Side-chain requirements of a minibinder against a DUF3800 domain-containing protein

An arginine on one of the target's strands marks the middle of this binding site, with other basic side chains to one side and a methionine and a tyrosine to the other. The target is a DUF3800 domain-containing protein from the bacterial candidate phyla, and its partner is a 65-residue minibinder. All structures and binding effects described here are computed, and none has been measured.

Target sequence: MIKLYCYVDETGQDTAGELFLVAVVLKEAHEVDFLEKRLEEIEAETGKKQLKWKKASNKIKKSYLKEISQLKELKQTVYYSIYRSSKEYSKLTSLTIAKTVLSKGLDDYSVHIIIDGLNNKEREIVRSELKTLRIKYGKIRGMRDQQSVFLRLADAMAGFLRDIAEEKLYTSEFVISFKNSEILVEN

Starting binder: MTREEMAEELKKLFEKEGYDSDTYDALWAAAIIKDPSAYPETPDEIIAVFSDEDLEAYYRQYVGK

Structure prediction before any mutation:
Amino acid sequence: MIKLYCYVDETGQDTAGELFLVAVVLKEAHEVDFLEKRLEEIEAETGKKQLKWKKASNKIKKSYLKEISQLKELKQTVYYSIYRSSKEYSKLTSLTIAKTVLSKGLDDYSVHIIIDGLNNKEREIVRSELKTLRIKYGKIRGMRDQQSVFLRLADAMAGFLRDIAEEKLYTSEFVISFKNSEILVEN
Amino acid sequence: MTREEMAEELKKLFEKEGYDSDTYDALWAAAIIKDPSAYPETPDEIIAVFSDEDLEAYYRQYVGK
């Protein structure tokens, strides 16, 4: 049985349905110890620490993105979907998780799903949607991003992708490096 | 109180409150934070992640005083 984690972050609720983006960090349980240590080192080295992406300066964003783009173990790790004209956020998040997990083509797996800031009502929606989509989840739970470097990675990647969609100037220098790294996978 | 006794009392609490309770989810989250590669799913697996010191602290917080 393959043991999976999904760490999920969302952005764009403030646009009232014009843009909603879901980022899913997918890793096998045996990969997480090395990545946790390495990601925390990157946060410390770049000065990002535990800042939300929107609170980080462009200098910090650029430094973090440079280090992330060079981390080979993140290849095909961050899956994302962009949605427009819908405010059914929990259903869209569930669809993104399902697309991510199903894209691996696994038959015998279990996935623990950790979503930034998930409340109990949203959790019940996600549970129901993933059950309908036949996803073999173990646990579904909210956490704060202070509790997991992988939630902070999801926040950073969702924020970066949103900055790209909003055509922020600093993002242009990272297009080629992130394309080559294959870290970001659009669902 | 032994580690085994504290573990049994915590498991009784999980059973009583249900495995969708805030207590169970909080201790599952604590286990995931301490050792995500252990991939804990069951009460025994969650408790196995905790040091004796941490287990006693959780026991005092949720079961005892």

The arginine is Arg141. In the starting model, the binder's second helix lays Asp25, Trp28 and Ala29 against it, while Ile32 and Ile33 of the same helix reach target Met143 and Gln147, respectively. The following binder loop sets Pro36 on target Tyr5 and places Tyr39 against the strands carrying target Tyr5 and His112. Each round applies edits to the best design so far, and every edit is in the binder.

Round 1 combines Tyr19→Gln, Asp35→Gly and Ser37→Asp, and the variant is predicted to bind far more weakly. All three positions lie in loops. Binder Ser37 originally hydrogen-bonds to target Asp33, so an aspartate there may be repelled, even as the glycine removes a similar charge conflict at position 35. The variant cannot be placed reliably on the target, which leaves this explanation tentative.

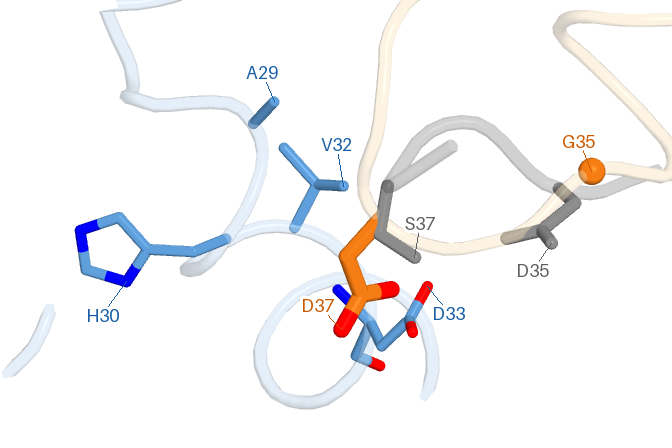
Ser37→Asp and Asp35→Gly are laid onto the earlier pose near target Val32 and Asp33, with old side chains in gray, new ones in orange and target residues in blue. Only one of the repeated predictions is pictured each time, with dashes for its possible hydrogen bonds; the text follows the consensus of the predictions, so the two can differ.

In round 2, Ala29→Ile leaves predicted binding about the same and is not kept. The alanine, on the second helix, rests against target Arg141, whereas the isoleucine rests against target Met143. One packing contact seems to replace another of similar value.

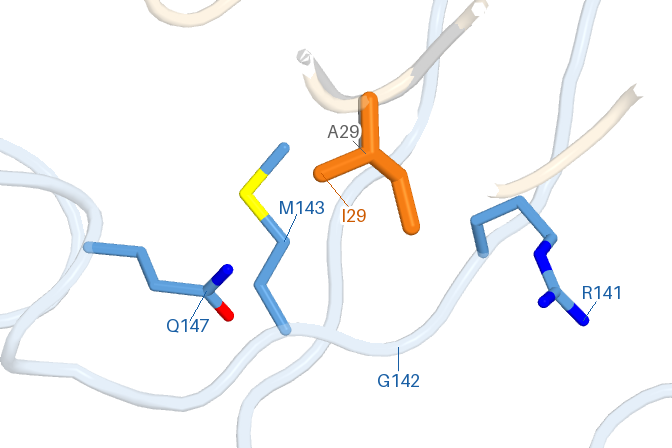
Ala29→Ile is shown beside target Arg141, Met143 and Gln147.

Round 3 tries Pro36→Lys, which is predicted to bind more weakly. The lysine keeps the proline's backbone hydrogen bond to target Tyr5 and its packing against target Tyr5 and Val32. It also reaches target Phe150 and forms a salt bridge with target Glu36, so the contacts do not explain the loss. Proline's rigid ring may help to hold the loop in its bound shape.

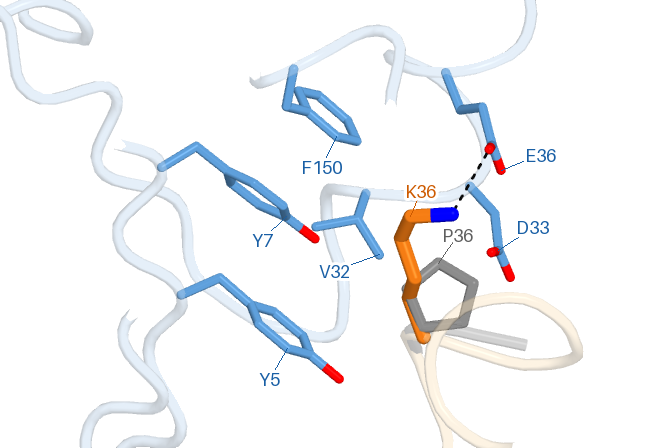
Pro36→Lys is shown with target Tyr5, Val32, Glu36 and Phe150.

With Ala29→Glu, Ile32→Val and Tyr39→Phe, the design of round 4 is predicted to bind more tightly, and all three edits are carried forward. Binder Glu29 forms a salt bridge with target Arg141, which the alanine only touched, and also meets target Met143 and hydrogen-bonds to target Gln147. The valine keeps the isoleucine's contacts with target Tyr5 and Met143. Binder Phe39 gives up the tyrosine's hydrogen bonds but stays among target Lys3, Leu4, Tyr5, Ala29, Ser110 and His112, and packs against target Val111. The new charge pair is a plausible source of the gain, although no edit is isolated.

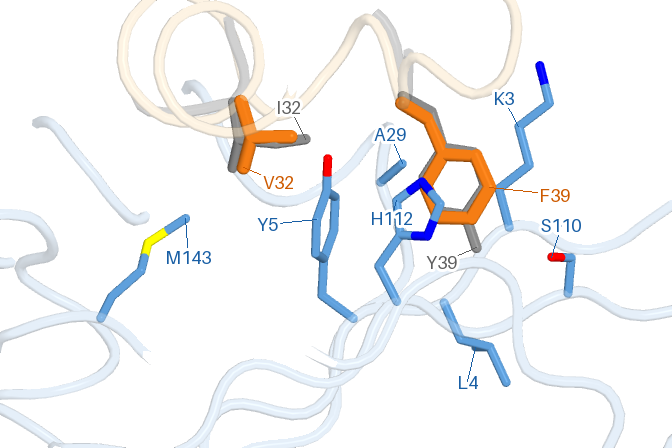
Tyr39→Phe and Ile32→Val are shown with target Lys3, Tyr5, His112 and Met143.

Round 5 introduces Trp28→Lys and Phe39→Lys, and the result is predicted to bind far more weakly. Binder Trp28 had spread its ring over target His112, Ile114, Lys139 and Arg141, while binder Phe39 had filled the neighbouring pocket. No dependable complex emerges. Flexible cations are probably poor substitutes for broad rings on a surface that is already basic.

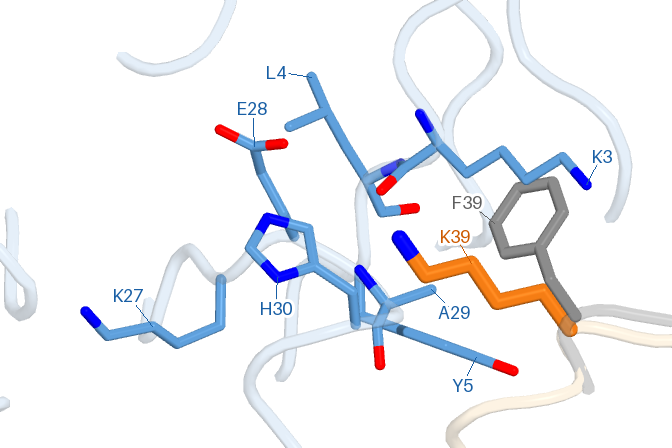
Phe39→Lys is laid onto the earlier pose beside target Lys3, Leu4, Tyr5 and Ala29.

After Asp25→Asn and Ser37→Ala in round 6, the binder is predicted to bind more tightly and becomes the best design so far. Binder Asp25 had formed salt bridges with target Arg123, Lys139 and Arg141, whereas the asparagine hydrogen-bonds to Lys139 and lies against Arg141. Meanwhile Asp20, in a binder loop, gains salt bridges with target Arg123, Arg127 and Lys139. The alanine loses the serine's hydrogen bond to target Asp33 and only grazes the surface. The gain may reflect this new arrangement of charge pairs, but the two edits are not separated here.

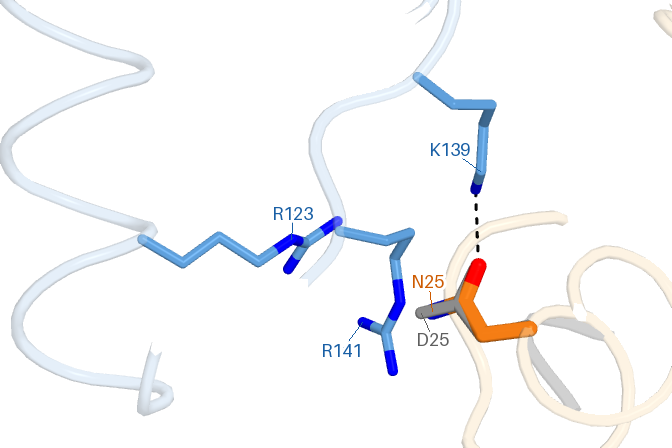
Asp25→Asn is shown with target Arg123, Lys139 and Arg141.

Round 7 makes the single edit Phe39→Glu, giving a design predicted to bind far more weakly. The modelled complex is too uncertain to supply new contacts. A carboxylate in the pocket by target Leu4, Tyr5 and His112 would have to shed water while offering little of the ring's packing surface, which probably explains the loss.

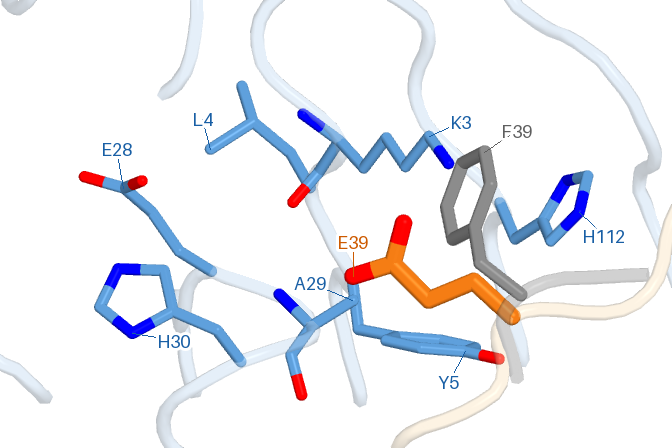
Phe39→Glu is laid onto the earlier pose among target Lys3, Leu4, Tyr5 and His112.

The variant of round 8, Tyr24→Lys with Ile33→Lys, is predicted to bind far more weakly. Both edits are on the second helix. Binder Tyr24 had only brushed target Lys139, and its replacement puts a like charge close to that lysine. Binder Lys33 loses the isoleucine's packing against target Met143 and Gln147. Binder Asp20 also exchanges target Arg127 and Lys139 for Arg141, and binder Asn25 loses its hydrogen bond. Repulsion and lost packing may both contribute.

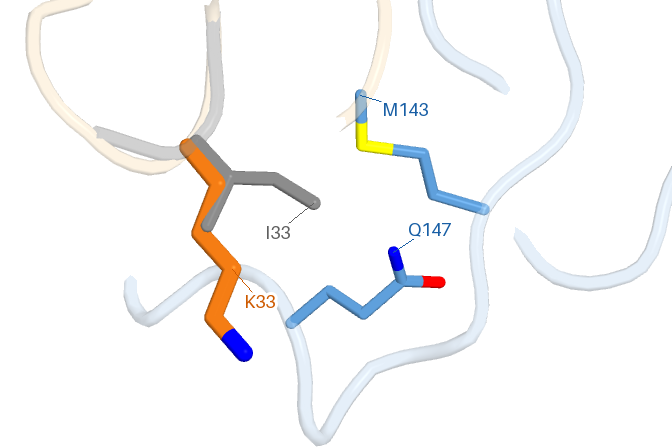
Ile33→Lys is shown beside target Met143 and Gln147.

Round 9 brings together Glu29→Asp, Phe39→Lys and Pro40→Tyr, a combination predicted to bind far more weakly. The edits shorten the acid paired with target Arg141, put a charge in the aromatic pocket and replace a loop proline whose backbone hydrogen-bonds to target His112. No trustworthy bound structure results. Round 7 makes the loss of binder Phe39 a likely cause, without clearing the other edits.

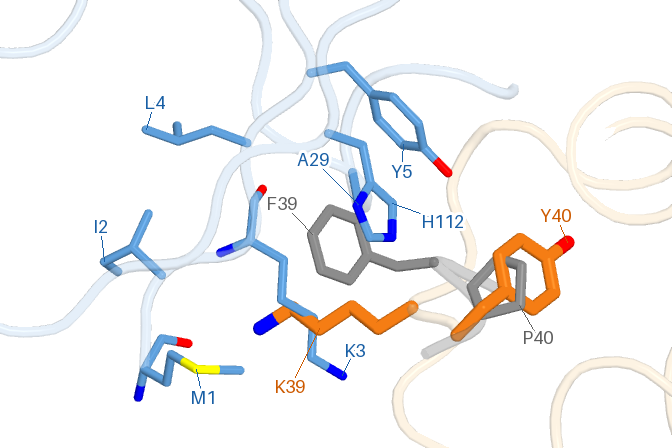
Phe39→Lys and Pro40→Tyr are laid onto the earlier pose near target Met1, Lys3, Tyr5 and His112.

In round 10, Trp28→Lys, Phe39→Glu and Glu41→Lys yield a binder predicted to bind far more weakly. Both aromatic contacts are removed, along with a loop glutamate that hydrogen-bonds to target Ser110, and the binder's position becomes uncertain. Because Phe39→Glu alone causes a large loss, little can be inferred about either lysine.

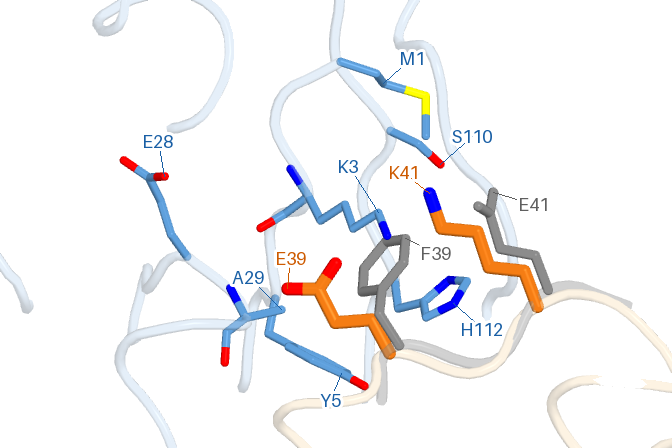
Phe39→Glu and Glu41→Lys are laid onto the earlier pose near target Lys3, Tyr5, Ser110 and His112.

Glu29→Arg, Ile33→Leu and Phe39→Leu make up round 11, and this design is predicted to bind far more weakly. With no reliable model of the complex, only the old contacts offer guidance. The new arginine would face target Arg141 in place of an acid, and the leucines would reshape the packing at target Met143 and in the pocket by target Tyr5. Charge reversal could suffice, so the suitability of either leucine remains open.

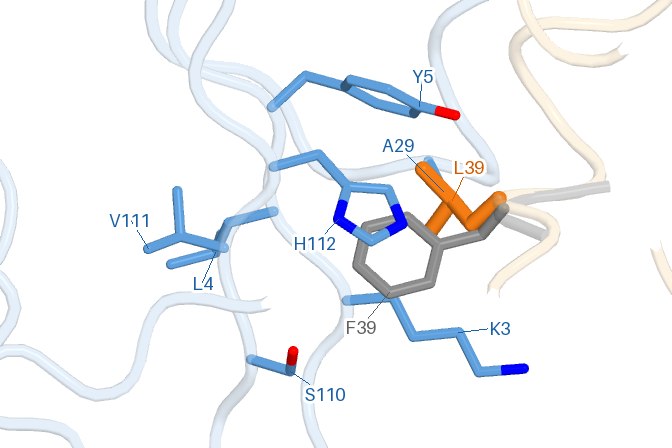
Phe39→Leu is laid onto the earlier pose among target Leu4, Tyr5, Val111 and His112.

Round 12 pairs Asn25→Asp with Glu29→Asp, and predicted binding is essentially unchanged, so the pair is not adopted. Binder Asp25 regains its salt bridges with target Arg123, Lys139 and Arg141, while binder Asp20 loses its bridge to Lys139. Binder Asp29 makes the same contacts as the glutamate, with target Arg141 and Met143. The added charge pairs bring no net benefit, perhaps because the acids share the same partners.

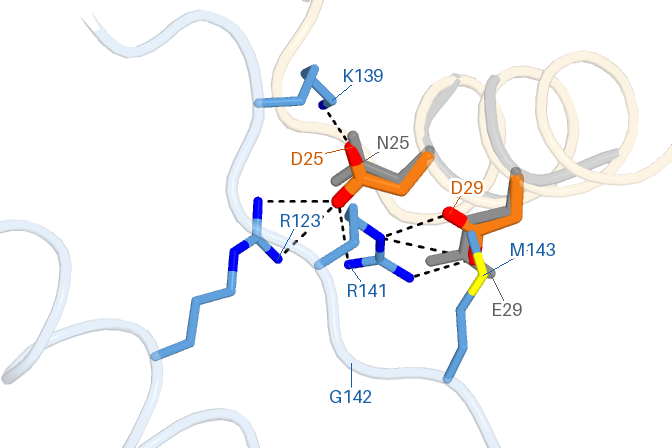
Asn25→Asp and Glu29→Asp are shown with target Arg123, Lys139, Arg141 and Met143.

With Trp28→Tyr and Glu41→Asp, the variant of round 13 is predicted to bind about as tightly as the best design so far, which stays in place. The tyrosine still lies against target His112, Lys139 and Arg141, losing Ile114 but gaining a hydrogen bond to His112. Binder Asp41 leaves target Ser110 to hydrogen-bond with His112 and form a salt bridge with Lys139, while binder Asp20 and Asn25 lose their links to that lysine. Gains and losses appear to balance, and a different aromatic ring seems acceptable at position 28.

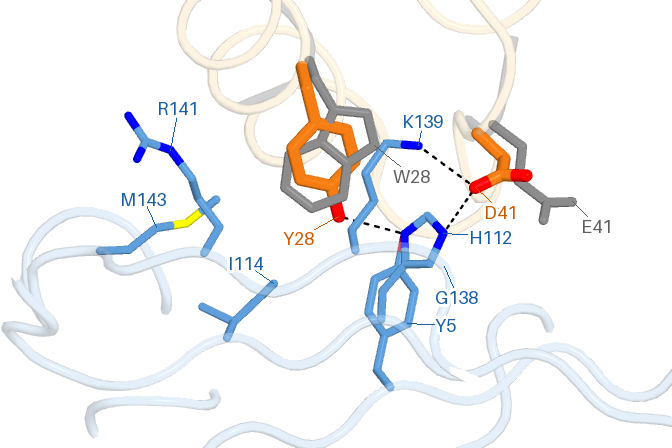
Trp28→Tyr and Glu41→Asp are shown with target His112, Ile114, Lys139 and Arg141.

Round 14 tests Glu29→Asp alone; the design is predicted to bind more tightly, and the edit is kept. The salt bridge with target Arg141 and the packing against target Met143 persist, while binder Val32 loses contact with target Tyr5 and binder Phe39 with target Val111. These contacts do not account for the gain, though a shorter acid may give up less freedom in making the same bridge. This design differs from that of round 12 only at binder position 25, which suggests that asparagine is preferable to aspartate there.

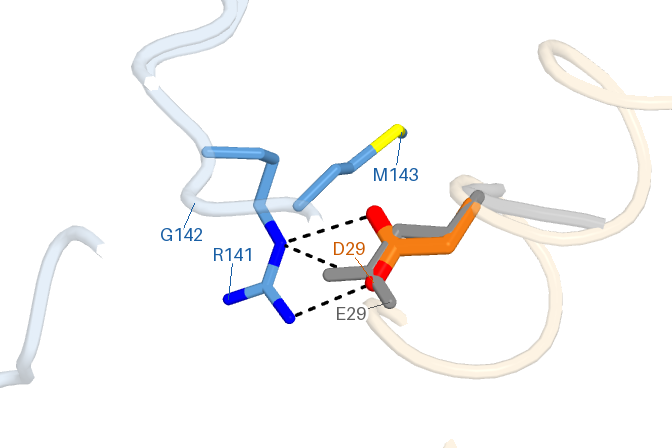
Glu29→Asp is shown beside target Arg141, Gly142 and Met143.

In round 15, Asn25→Asp and Trp28→Ser produce a variant predicted to bind far more weakly. The serine hydrogen-bonds to target Lys139 but replaces none of the tryptophan's broad packing. Binder Asp25 pairs with target Arg123 and Arg141, while binder Asp20 loses target Arg123 and Arg127. Since the design of round 12 carries the same aspartates without such a decline, the missing ring is the likely main cause.

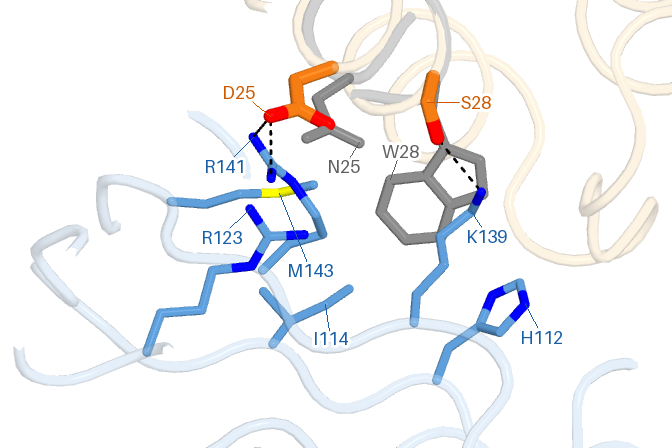
Asn25→Asp and Trp28→Ser are shown with target His112, Ile114, Arg123, Lys139 and Arg141.

Round 16 applies Asp35→Asn, Ala37→Met and Pro40→Asp to the loop after the second helix, and the binder is predicted to bind far more weakly. The asparagine should ease repulsion from target Asp33, but the methionine adds bulk close to target Ala29 and Val32, and losing the proline may loosen the backbone that bonds to target His112. The bound arrangement is too uncertain to distinguish these effects.

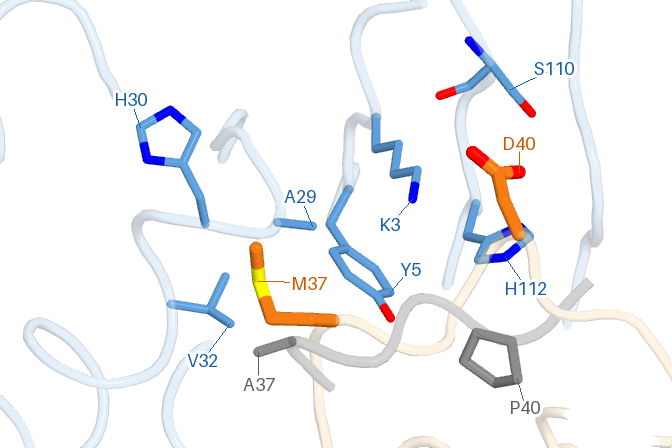
Pro40→Asp and Ala37→Met are laid onto the earlier pose near target Ala29, Val32, Ser110 and His112.

Ile33→Tyr, the edit of round 17, gives a design predicted to bind more weakly. The isoleucine fits against target Met143 and Gln147, whereas the tyrosine makes only glancing contact with target Glu36. Binder Asp29 also loses its packing against Met143, and new contacts elsewhere evidently do not compensate. As with the lysine of round 8, the longer side chain seems unable to sit where the isoleucine does.

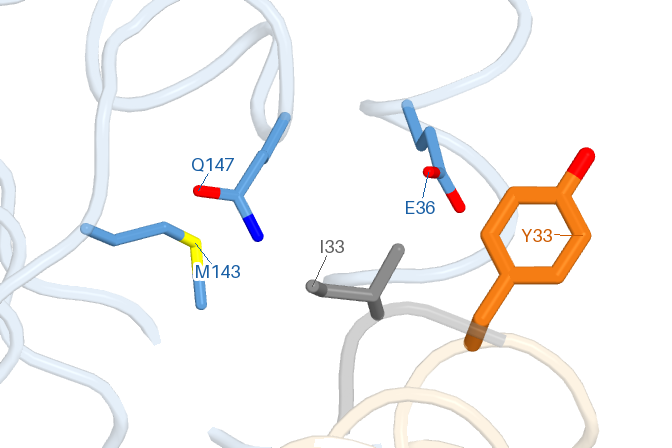
Ile33→Tyr is shown with target Glu36, Met143 and Gln147.

The best design overall is that of round 14, which is predicted to bind far more tightly than the start and has a confidently modelled interface. Relative to the starting binder, it carries Asp25→Asn, Ala29→Asp, Ile32→Val, Ser37→Ala and Tyr39→Phe.

Final binder: MTREEMAEELKKLFEKEGYDSDTYNALWDAAVIKDPAAFPETPDEIIAVFSDEDLEAYYRQYVGK

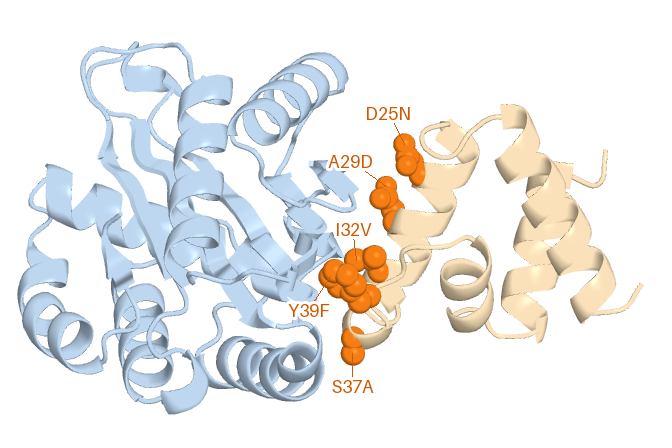
The whole final complex is shown with the target in pale blue, the binder in pale orange and the side chains that differ from the start as orange spheres.

Taken together, the predictions favor a binder with two aromatic anchors on the target's strands. Binder position 39 fills the pocket by target Leu4, Tyr5 and His112, where phenylalanine serves without the hydrogen bonds of tyrosine. Binder position 28 covers target His112, Lys139 and Arg141, with tryptophan or, in the one combination tried, tyrosine. Every variant lacking a ring at either position is predicted to bind far more weakly, although most of these carry other edits too.

Around the anchors, the predictions favor an acid at binder position 29 to pair with target Arg141, preferably aspartate, and a neutral asparagine at position 25, with binder Asp20 engaging target Arg123, Arg127 and Lys139. They also favor a compact hydrophobic side chain, isoleucine, at binder position 33 against target Met143, and proline at position 36 and, less certainly, 40, where the loop backbone bonds to the target. They argue against charged residues at the anchors, a bulky ring at position 33 and added positive charge facing the target's basic patch. An extra salt bridge is not in itself enough to tighten predicted binding.